# Antibody edits at an Apple domain of plasma kallikrein

The target is an Apple domain of human plasma kallikrein, the protease that releases bradykinin from kininogen. Its site combines strands and loops, with exposed hydrophobic side chains among charged ones.

Target sequence: CHSKIYPGVDFGGEELNVTFVKGVNVCQETCTKMIRCQFFTYSLLPEDCKEEKCKCFLRLSMDGSPTRIAYGTQGSSGYSLRLC

Starting antibody Fv: VH: EVQLLESGGGLVQPGGSLRLSCAASGFTVSKSFMSWVRQAPGKGLEWVSSITNLAGVTYYADSVKGRFTISRDNSKNTLYLQMNSLRAEDTAVYYCARKHVGFDEDKKNKDVWGQGTTVTVSS VL: QAVLTQPASLSASPGASASLTCTLRSGINVGEYIIYWYQQKPGSPPQYLLRYFADIMKQQGSGVPSRFSGSKDASANAGILLISGLQSEDEADYYCMIPHENSMVFGGGTKLTVL

This is the structural model for those sequences.
């Protein structure tokens, strides 16, 4: 049971934290280690990145699903691996 | 086999209290997103309350805030709804439900509803 | 204005298709929401059918026949539940739901009659 990574998709929800990490897999690991984090978006927008690290948006919602989903973003989204 | 069984419904006067139970088998309640949804006689479905996996963050419909409390007992693998200050409009069948997260298929992560327990609030 | 609107009833013949709509109010966009569908037969609890966001992001409930499918009509701002090859057992109430503003919001339900 492994959560799929969805390229080009932003998973919206309540913001828990934003951290800078090196890669989408590290973003997913960060969400997985945070007990309240349900899903994440890892941004590849130039303004969200410094020195090979980019913003990792850590989020939750009432039912664990994104409350809004947007296509056409520069980044990737996925779920906490604890939800598997 | 994932199953949910509600109990604790009954007849109660306005202003009274009841506690509903939802015994779960085949999965761990504290690792799941759980909800209470009610249905008044002849009416549609109305969400009441939810509790998130692990961290246990709770959410309530405006119509029940301050009167109802969702909780769980991990040692009994059971979800609860404490209903206080009951009103006639709270009369309904109350269902507990488990919600699967994401789009992956997994037999143990089924979305499932219980059979319901009836609450009647009548003078 | 209700967040979700469903027609109260719909009739269709055995073997035909039924297209059940779940219209979102103005100001919110169906393209941004996962649409959940539930079936409820008389005297029974609701049963989860499926969820649909997009063709690559959808999930069929366990044991739900493939003749049930979800889609969206962006011009109508609506989620769609399509039931093809209608059988008498498909006669039921059907509810849509979206998570909205920290709530589970249900539509009013559609009674499907198979004649």
């Amino acid at each position: 049971c492994h959560s799929k990574i969805y390229p080009g998709v932003d998973f919206g929800g309540e913001e828990l934290n934003v951290t800078f990490v090196k890669g989408v897999n590290v973003c997913q690991e960060t969400c997985t280690k945070m007990i309240r984090c349900q899903f994440f978006t890892y941004s590849l927008l130039p303004e969200d990145c410094k020195e090979e690290k980019c913003k990792c948006f850590l989020r939750l919602s009432m039912d664990g699903s994104p409350t809004r989903i947007a296509y056409g973003t520069q980044g990737s989204s996925g779920y906490s691996l604890r939800l598997c | 086999e994932v199953q949910l069984l509600e109990s604790g419904g009954g007849l109660v006067q306005p202003g009274g209290s009841l506690r509903l139970s939802c015994a779960a088998s085949g999965f761990t309640v504290s690792k799941s997103f759980m909800s209470w949804v009610r249905q008044a006689p002849g009416k549609g479905l109305e969400w009441v309350s939810s509790i998130t996996n692990l961290a246990g963050v709770t959410y309530y419909a405006d119509s029940v805030k301050g009167r109802f409390t969702i909780s769980r007992d991990n040692s009994k693998n059971t979800l609860y709804l404490q209903m206080n200050s009951l009103r006639a409009e709270d009369t309904a069948v109350y269902y507990c439900a488990r919600k699967h997260v994401g789009f992956d298929e997994d037999k143990k992560n089924k979305d499932v509803w219980g059979q319901g327990t009836t609450v009647t609030v009548s003078s | 204005q209700a967040v979700l609107t469903q027609p109260a009833s719909l009739s269709a013949s055995p073997g035909a298709s039924a297209s059940l709509t779940c219209t979102l109010r103005s100001g919110i966009n169906v393209g941004e929401y996962i649409i959940y569908w539930y079936q409820q037969k008389p005297g029974s609890p609701p049963q989860y059918l499926l969820r649909y966001f997009a063709d690559i992001m959808k999930q069929q409930g366990s044991g739900v026949p493939s003749r049930f499918s979800g889609s969206k009509d962006a011009s109508a701002n609506a989620g769609i539940l399509l039931i093809s090859g209608l059988q008498s057992e498909d006669e039921a109430d059907y509810y849509c739901m979206i998570p909205h503003e920290n709530s589970m919001v249900f539509g009013g339900g559609t009674k499907l009659t198979v004649l």

The prefixes H: and L: mark the antibody's heavy and light chains, each numbered sequentially; unprefixed residues belong to the target. All structures and effects on binding are computed, and none is measured. Each trial is compared with the incumbent, the best design so far.

## The M62 loop and its flanks

Trial 1 combines H:L54→I in CDR-H2, where leucine lies against I35 and R82, with L:A54→S in CDR-L2, where alanine meets Y71. Predicted affinity is slightly higher, and both edits are kept. Isoleucine has the same partners and serine only grazes Y71, so the contacts leave the gain unexplained.

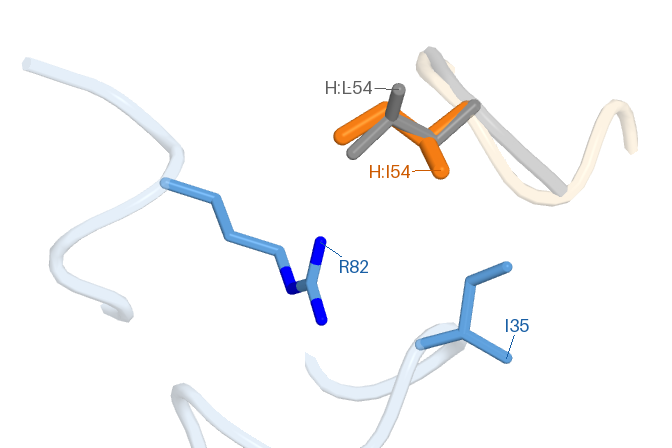
H:L54→I beside I35 and R82, with the old side chain gray, the new one orange and target residues blue. These views use one predicted model apiece and draw its polar contacts as dashes; a bond that most other predictions lack is treated as absent in the text.

Trial 2 makes H:S50→V at a CDR-H2 serine that just reaches M62. Computed binding is essentially unchanged, and the incumbent stays. Valine contacts M62 more fully, but losses elsewhere may offset this.

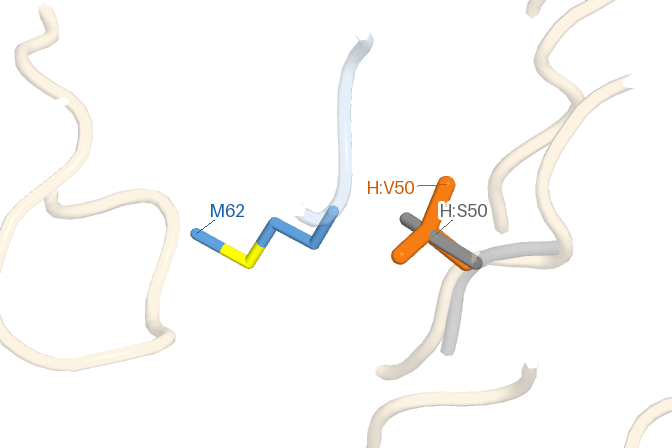
H:S50→V beside M62.

Trial 3 makes L:M104→R in CDR-L3, where methionine rests on M62. The modelled interaction gets stronger, and the edit is kept. Arginine retains that contact and adds a salt bridge to D63, probably because its long aliphatic stem and charged tip suit these adjacent nonpolar and acidic residues.

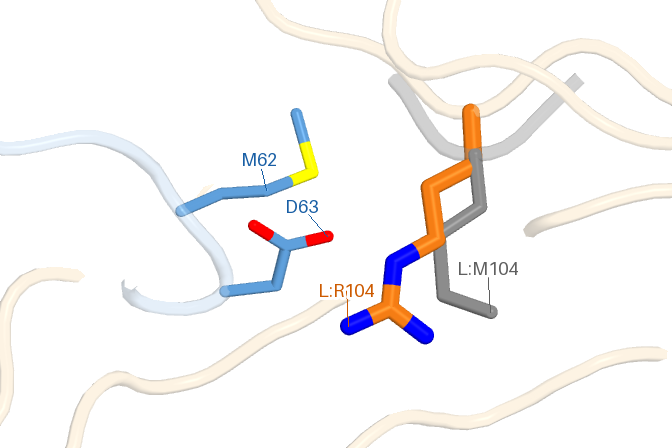
L:M104→R with M62 and D63.

Trial 4 joins the reversion H:I54→L, beside I35 and R82, to H:H100→N and H:V101→P in CDR-H3. The histidine has no stable target partner, while the valine touches G64 and Y79. The variant comes out ahead in the prediction and becomes the incumbent. Proline meets G64 and L83, asparagine remains unengaged, and the H:G102 backbone hydrogen-bonds to S65. Proline may favor a useful loop shape, although its contribution is not isolated.

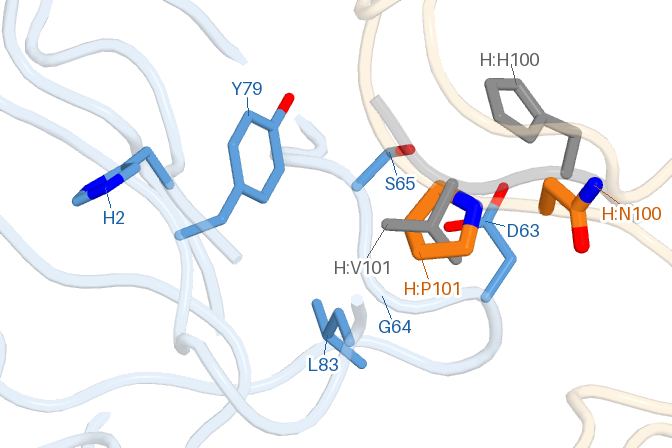
H:V101→P and H:H100→N near G64, S65, Y79 and L83.

Trial 5 pairs H:F33→I in CDR-H1 with H:N53→G in CDR-H2. The phenylalanine spans Q38, M62, D63, G64 and L83; the asparagine brushes Q38 and L83. Computed binding goes down sharply, and the pair is dropped. Isoleucine reaches only D63 and G64, while H:S50 and H:T52 lose M62. The ring may fill space that isoleucine cannot, though glycine could also loosen CDR-H2.

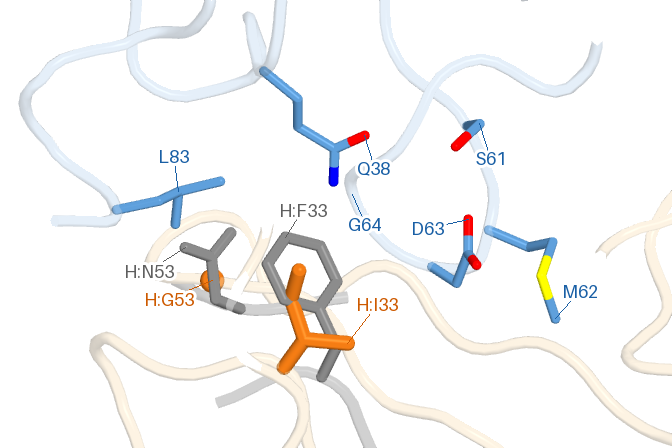
H:F33→I and H:N53→G near Q38, M62, D63, G64 and L83.

## The surface around Y79 and L83

Trial 6 makes H:K31→R at a CDR-H1 lysine with no persistent target contact. Predicted affinity is about the same, so lysine stays. Arginine hydrogen-bonds to the R82 backbone, but H:F33 loses M62 and L83, possibly cancelling any benefit.

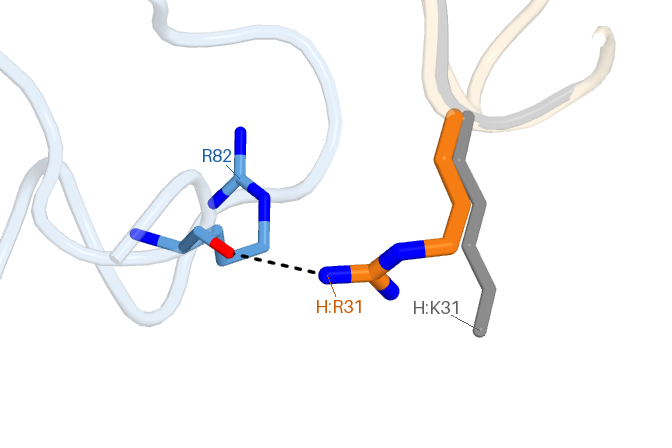
H:K31→R beside R82.

Trial 7 combines H:K99→R and H:G102→V in CDR-H3. The lysine forms a salt bridge with D63, and the glycine backbone bonds to S65. The pair is predicted to weaken binding and is discarded. Arginine keeps the bridge and valine reaches Y79 and L83, but L:R104 loses its own bridge to D63. The arginines may compete for room at that carboxylate.

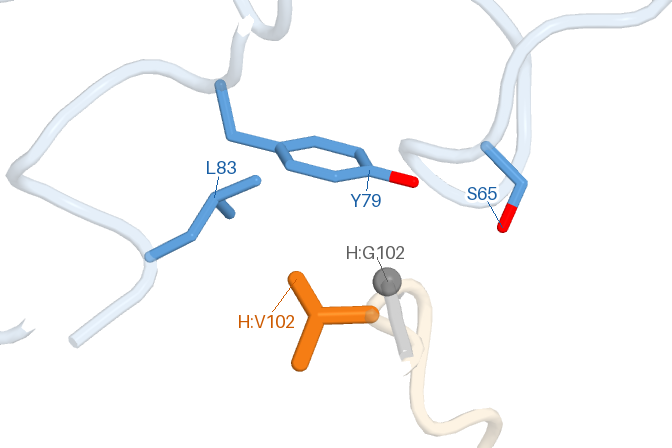
H:G102→V with S65, Y79 and L83.

Trial 8 makes H:G102→F at the same S65-bonded glycine, plus L:F53→N in CDR-L2, where phenylalanine covers I69 and Y71. Computed binding goes up, and both edits carry forward. The new ring lies against H2, Y79 and L83, asparagine hydrogen-bonds to Y71, and the H:P101 backbone takes over the bond to S65. Added nonpolar burial and the new polar contact may both contribute.

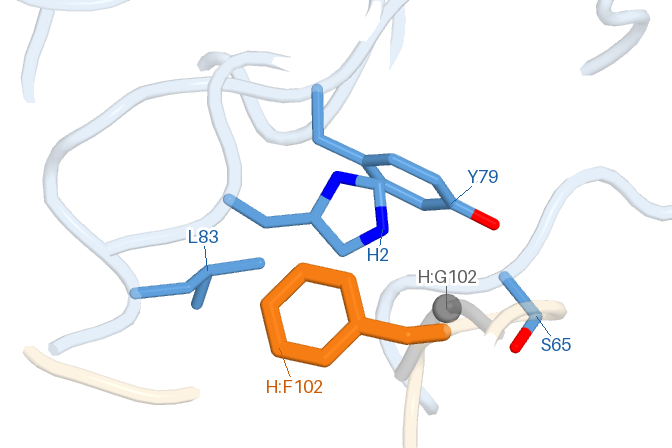
H:G102→F among H2, S65, Y79 and L83.

Trial 9 combines H:K31→R with L:D55→E in CDR-L2; neither original residue holds a target contact. The modelled interaction is about as strong as before, and the incumbent stands. Neither replacement engages the target consistently, which probably explains the tie.

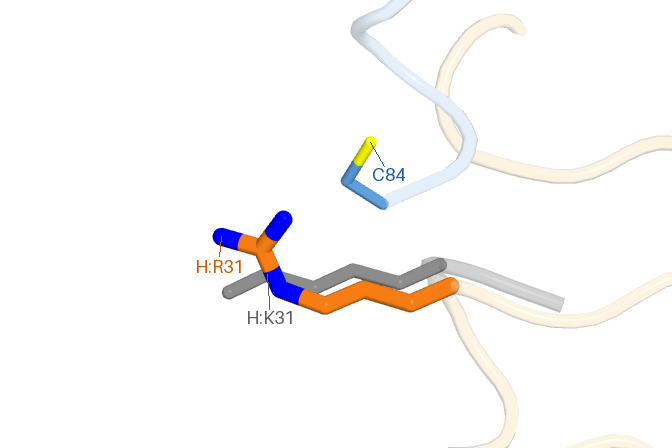
H:K31→R near C84.

Trial 10 makes H:P101→Y, H:F102→L and H:D104→I. Proline touches G64 and L83, with backbone bonds to S65 and Y79; phenylalanine meets H2, Y79 and L83; aspartate bonds to H2 and Y6 and pairs with K4. Predicted affinity is much lower, and none is kept. Tyrosine only skims D63 and S65, leucine contacts L83 and S65, and isoleucine lies against F11, P66 and I69. CDR-H3 appears to rearrange unfavorably, with no single edit clearly responsible.

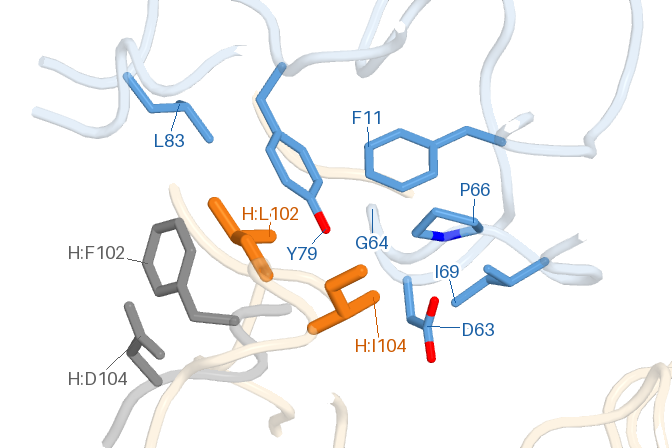
H:D104→I and H:F102→L near F11, P66, I69, Y79 and L83, with the old binder superposed on the new pose.

Trial 11 applies H:P101→V and H:F102→G, restoring the starting residues where proline and phenylalanine together cover H2, G64, S65, Y79 and L83. The variant comes out far behind in the prediction and is dropped. Valine touches G64, Y79 and L83 without proline's backbone bonds, and glycine makes little contact. Greater flexibility and the missing ring are plausible causes.

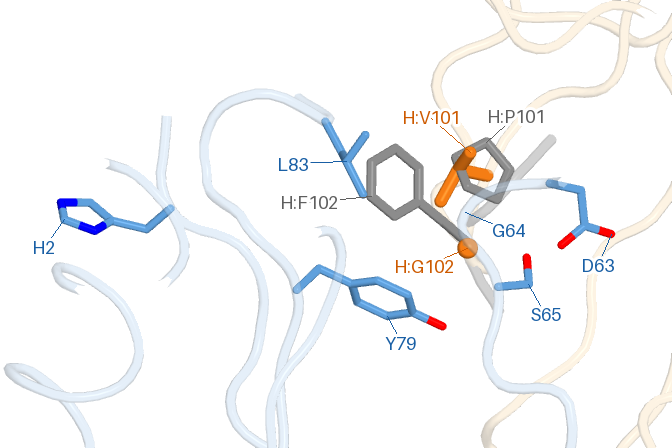
H:P101→V and H:F102→G near H2, G64, S65, Y79 and L83.

## The stretch from M62 to Y71 and its surroundings

Trial 12 pairs H:S50→I with H:Y59→G in CDR-H2. Both original residues touch M62, and the tyrosine also hydrogen-bonds to E14. The modelled interaction gets much weaker, so the incumbent stays. Isoleucine contacts M62 and D63, but glycine scarcely reaches M62 and framework residue H:W47 loses it. Removing the tyrosine may open the enclosure around M62, while isoleucine may crowd it.

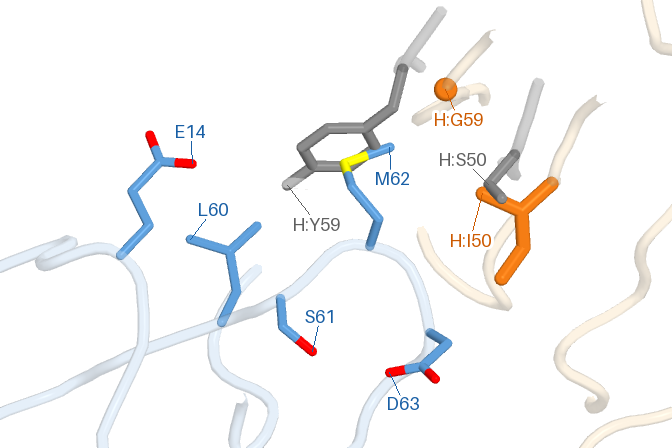
H:Y59→G and H:S50→I near E14, M62 and D63.

Trial 13 combines H:F102→I, at the ring touching H2, Y79 and L83, with L:N53→F, at the asparagine bonded to Y71. Computed binding holds roughly level, and neither edit is adopted. Isoleucine meets Y79, L83 and C84, and the restored phenylalanine covers I69 and Y71. An aliphatic side chain can apparently serve at H:102, at least in this pairing.

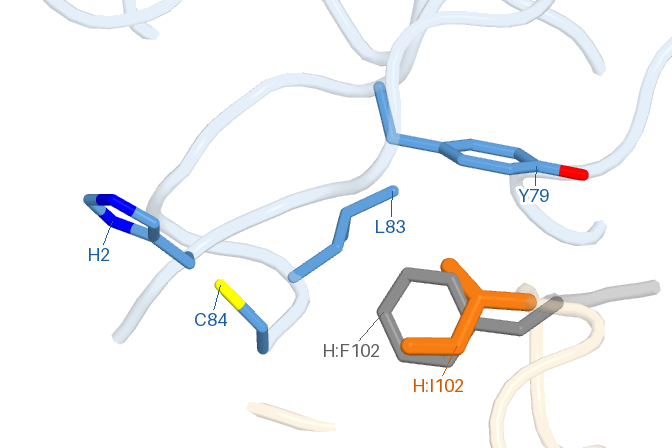
H:F102→I among H2, Y79, L83 and C84.

Trial 14 makes L:Y33→L at a CDR-L1 tyrosine lacking a stable target contact. The edit is predicted to strengthen binding and is kept. Leucine merely brushes T67, but neighboring L:E32 regains a backbone-to-backbone hydrogen bond with I69 that was lost in trial 8. The benefit may be indirect, arising from how the loop settles against the target strand.

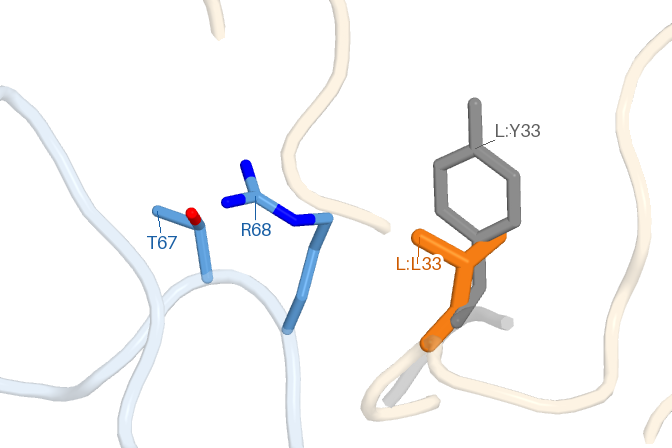
L:Y33→L near T67 and R68.

Trial 15 makes H:K99→H at the lysine salt-bridged to D63. Predicted affinity hardly moves, and lysine remains. Histidine hydrogen-bonds to D63 and S65, which may compensate for the lost charge pair.

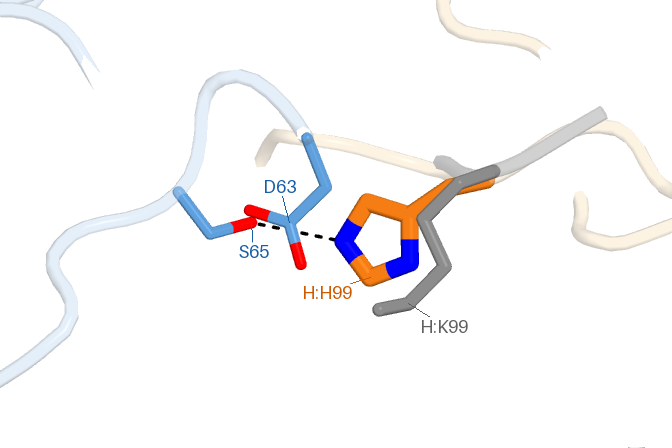
H:K99→H with D63 and S65.

Trial 16 combines L:N53→F, L:S54→A and L:R104→A. The asparagine and serine both hydrogen-bond to Y71 in the incumbent, while the arginine engages M62 and D63. Computed binding goes down, and the set is rejected. Phenylalanine still covers I69 and Y71, but the bonds to Y71 and this bridge to D63 disappear. Either polar loss could account for the decline.

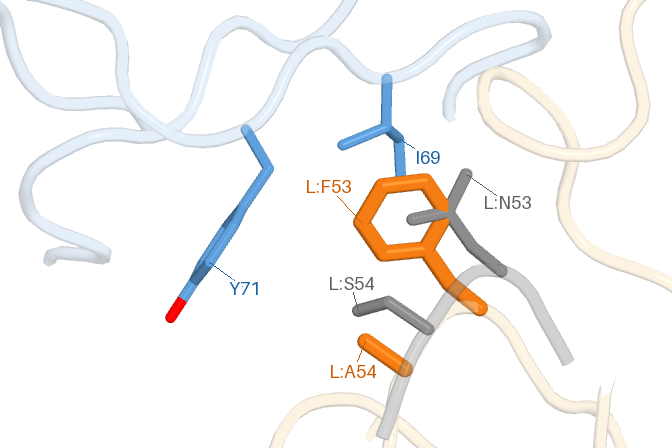
L:N53→F and L:S54→A beside I69 and Y71.

Trial 17 makes L:R104→W, replacing the arginine that lies along M62 and pairs with D63. The prediction is about even, and arginine stays. Tryptophan touches both residues and hydrogen-bonds to D63, suggesting that a large neutral donor can stand in for the charge.

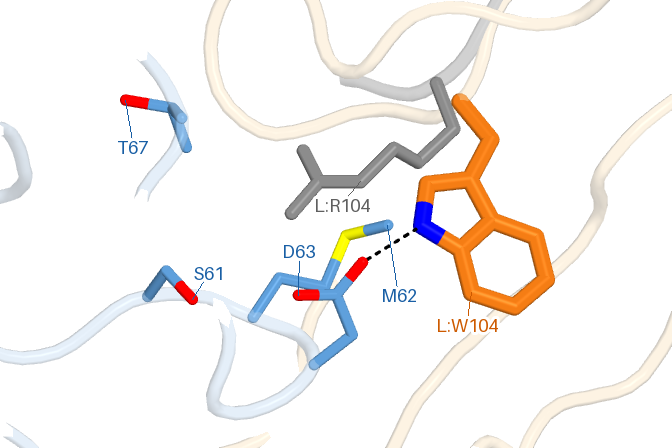
L:R104→W near S61, M62, D63 and T67.

## The interface as a whole

The best design is the incumbent from trial 14, with much higher predicted affinity than the start. It carries H:H100→N, H:V101→P, H:G102→F, L:Y33→L, L:F53→N, L:A54→S and L:M104→R.

Final sequence: VH: EVQLLESGGGLVQPGGSLRLSCAASGFTVSKSFMSWVRQAPGKGLEWVSSITNLAGVTYYADSVKGRFTISRDNSKNTLYLQMNSLRAEDTAVYYCARKNPFFDEDKKNKDVWGQGTTVTVSS VL: QAVLTQPASLSASPGASASLTCTLRSGINVGELIIYWYQQKPGSPPQYLLRYNSDIMKQQGSGVPSRFSGSKDASANAGILLISGLQSEDEADYYCMIPHENSRVFGGGTKLTVL

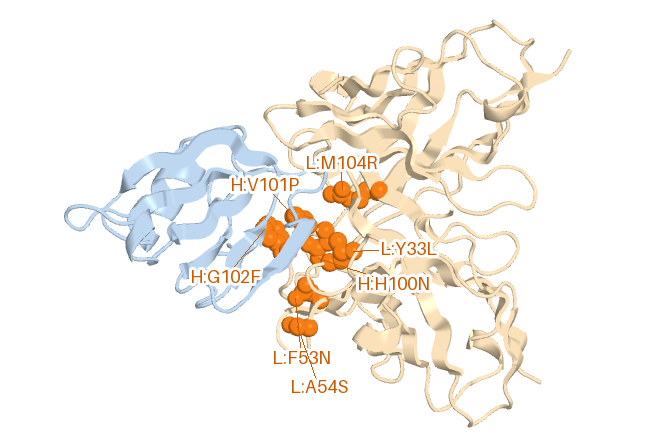
The final complex, with the target pale blue, the binder pale orange and side chains that differ from the start as orange spheres.

The predictions favor enclosing the M62 loop with the aromatics H:F33, H:W47 and H:Y59, and supplying D63 with charged or hydrogen-bonding partners: lysine or histidine at H:99, and arginine or tryptophan at L:104. Around Y79 and L83, they favor proline at H:101 followed by a bulky hydrophobic residue, although that evidence comes from combined edits. Along T67 to Y71, they prefer leucine to tyrosine at L:33 and accommodate small polar residues at L:53 and L:54.

The combinations to avoid, according to the predictions, are those that strip the ring from H:33 or H:59, replace H:P101 and H:F102 together, pair arginine at H:99 with valine at H:102, or remove the light chain's polar contacts with both Y71 and D63.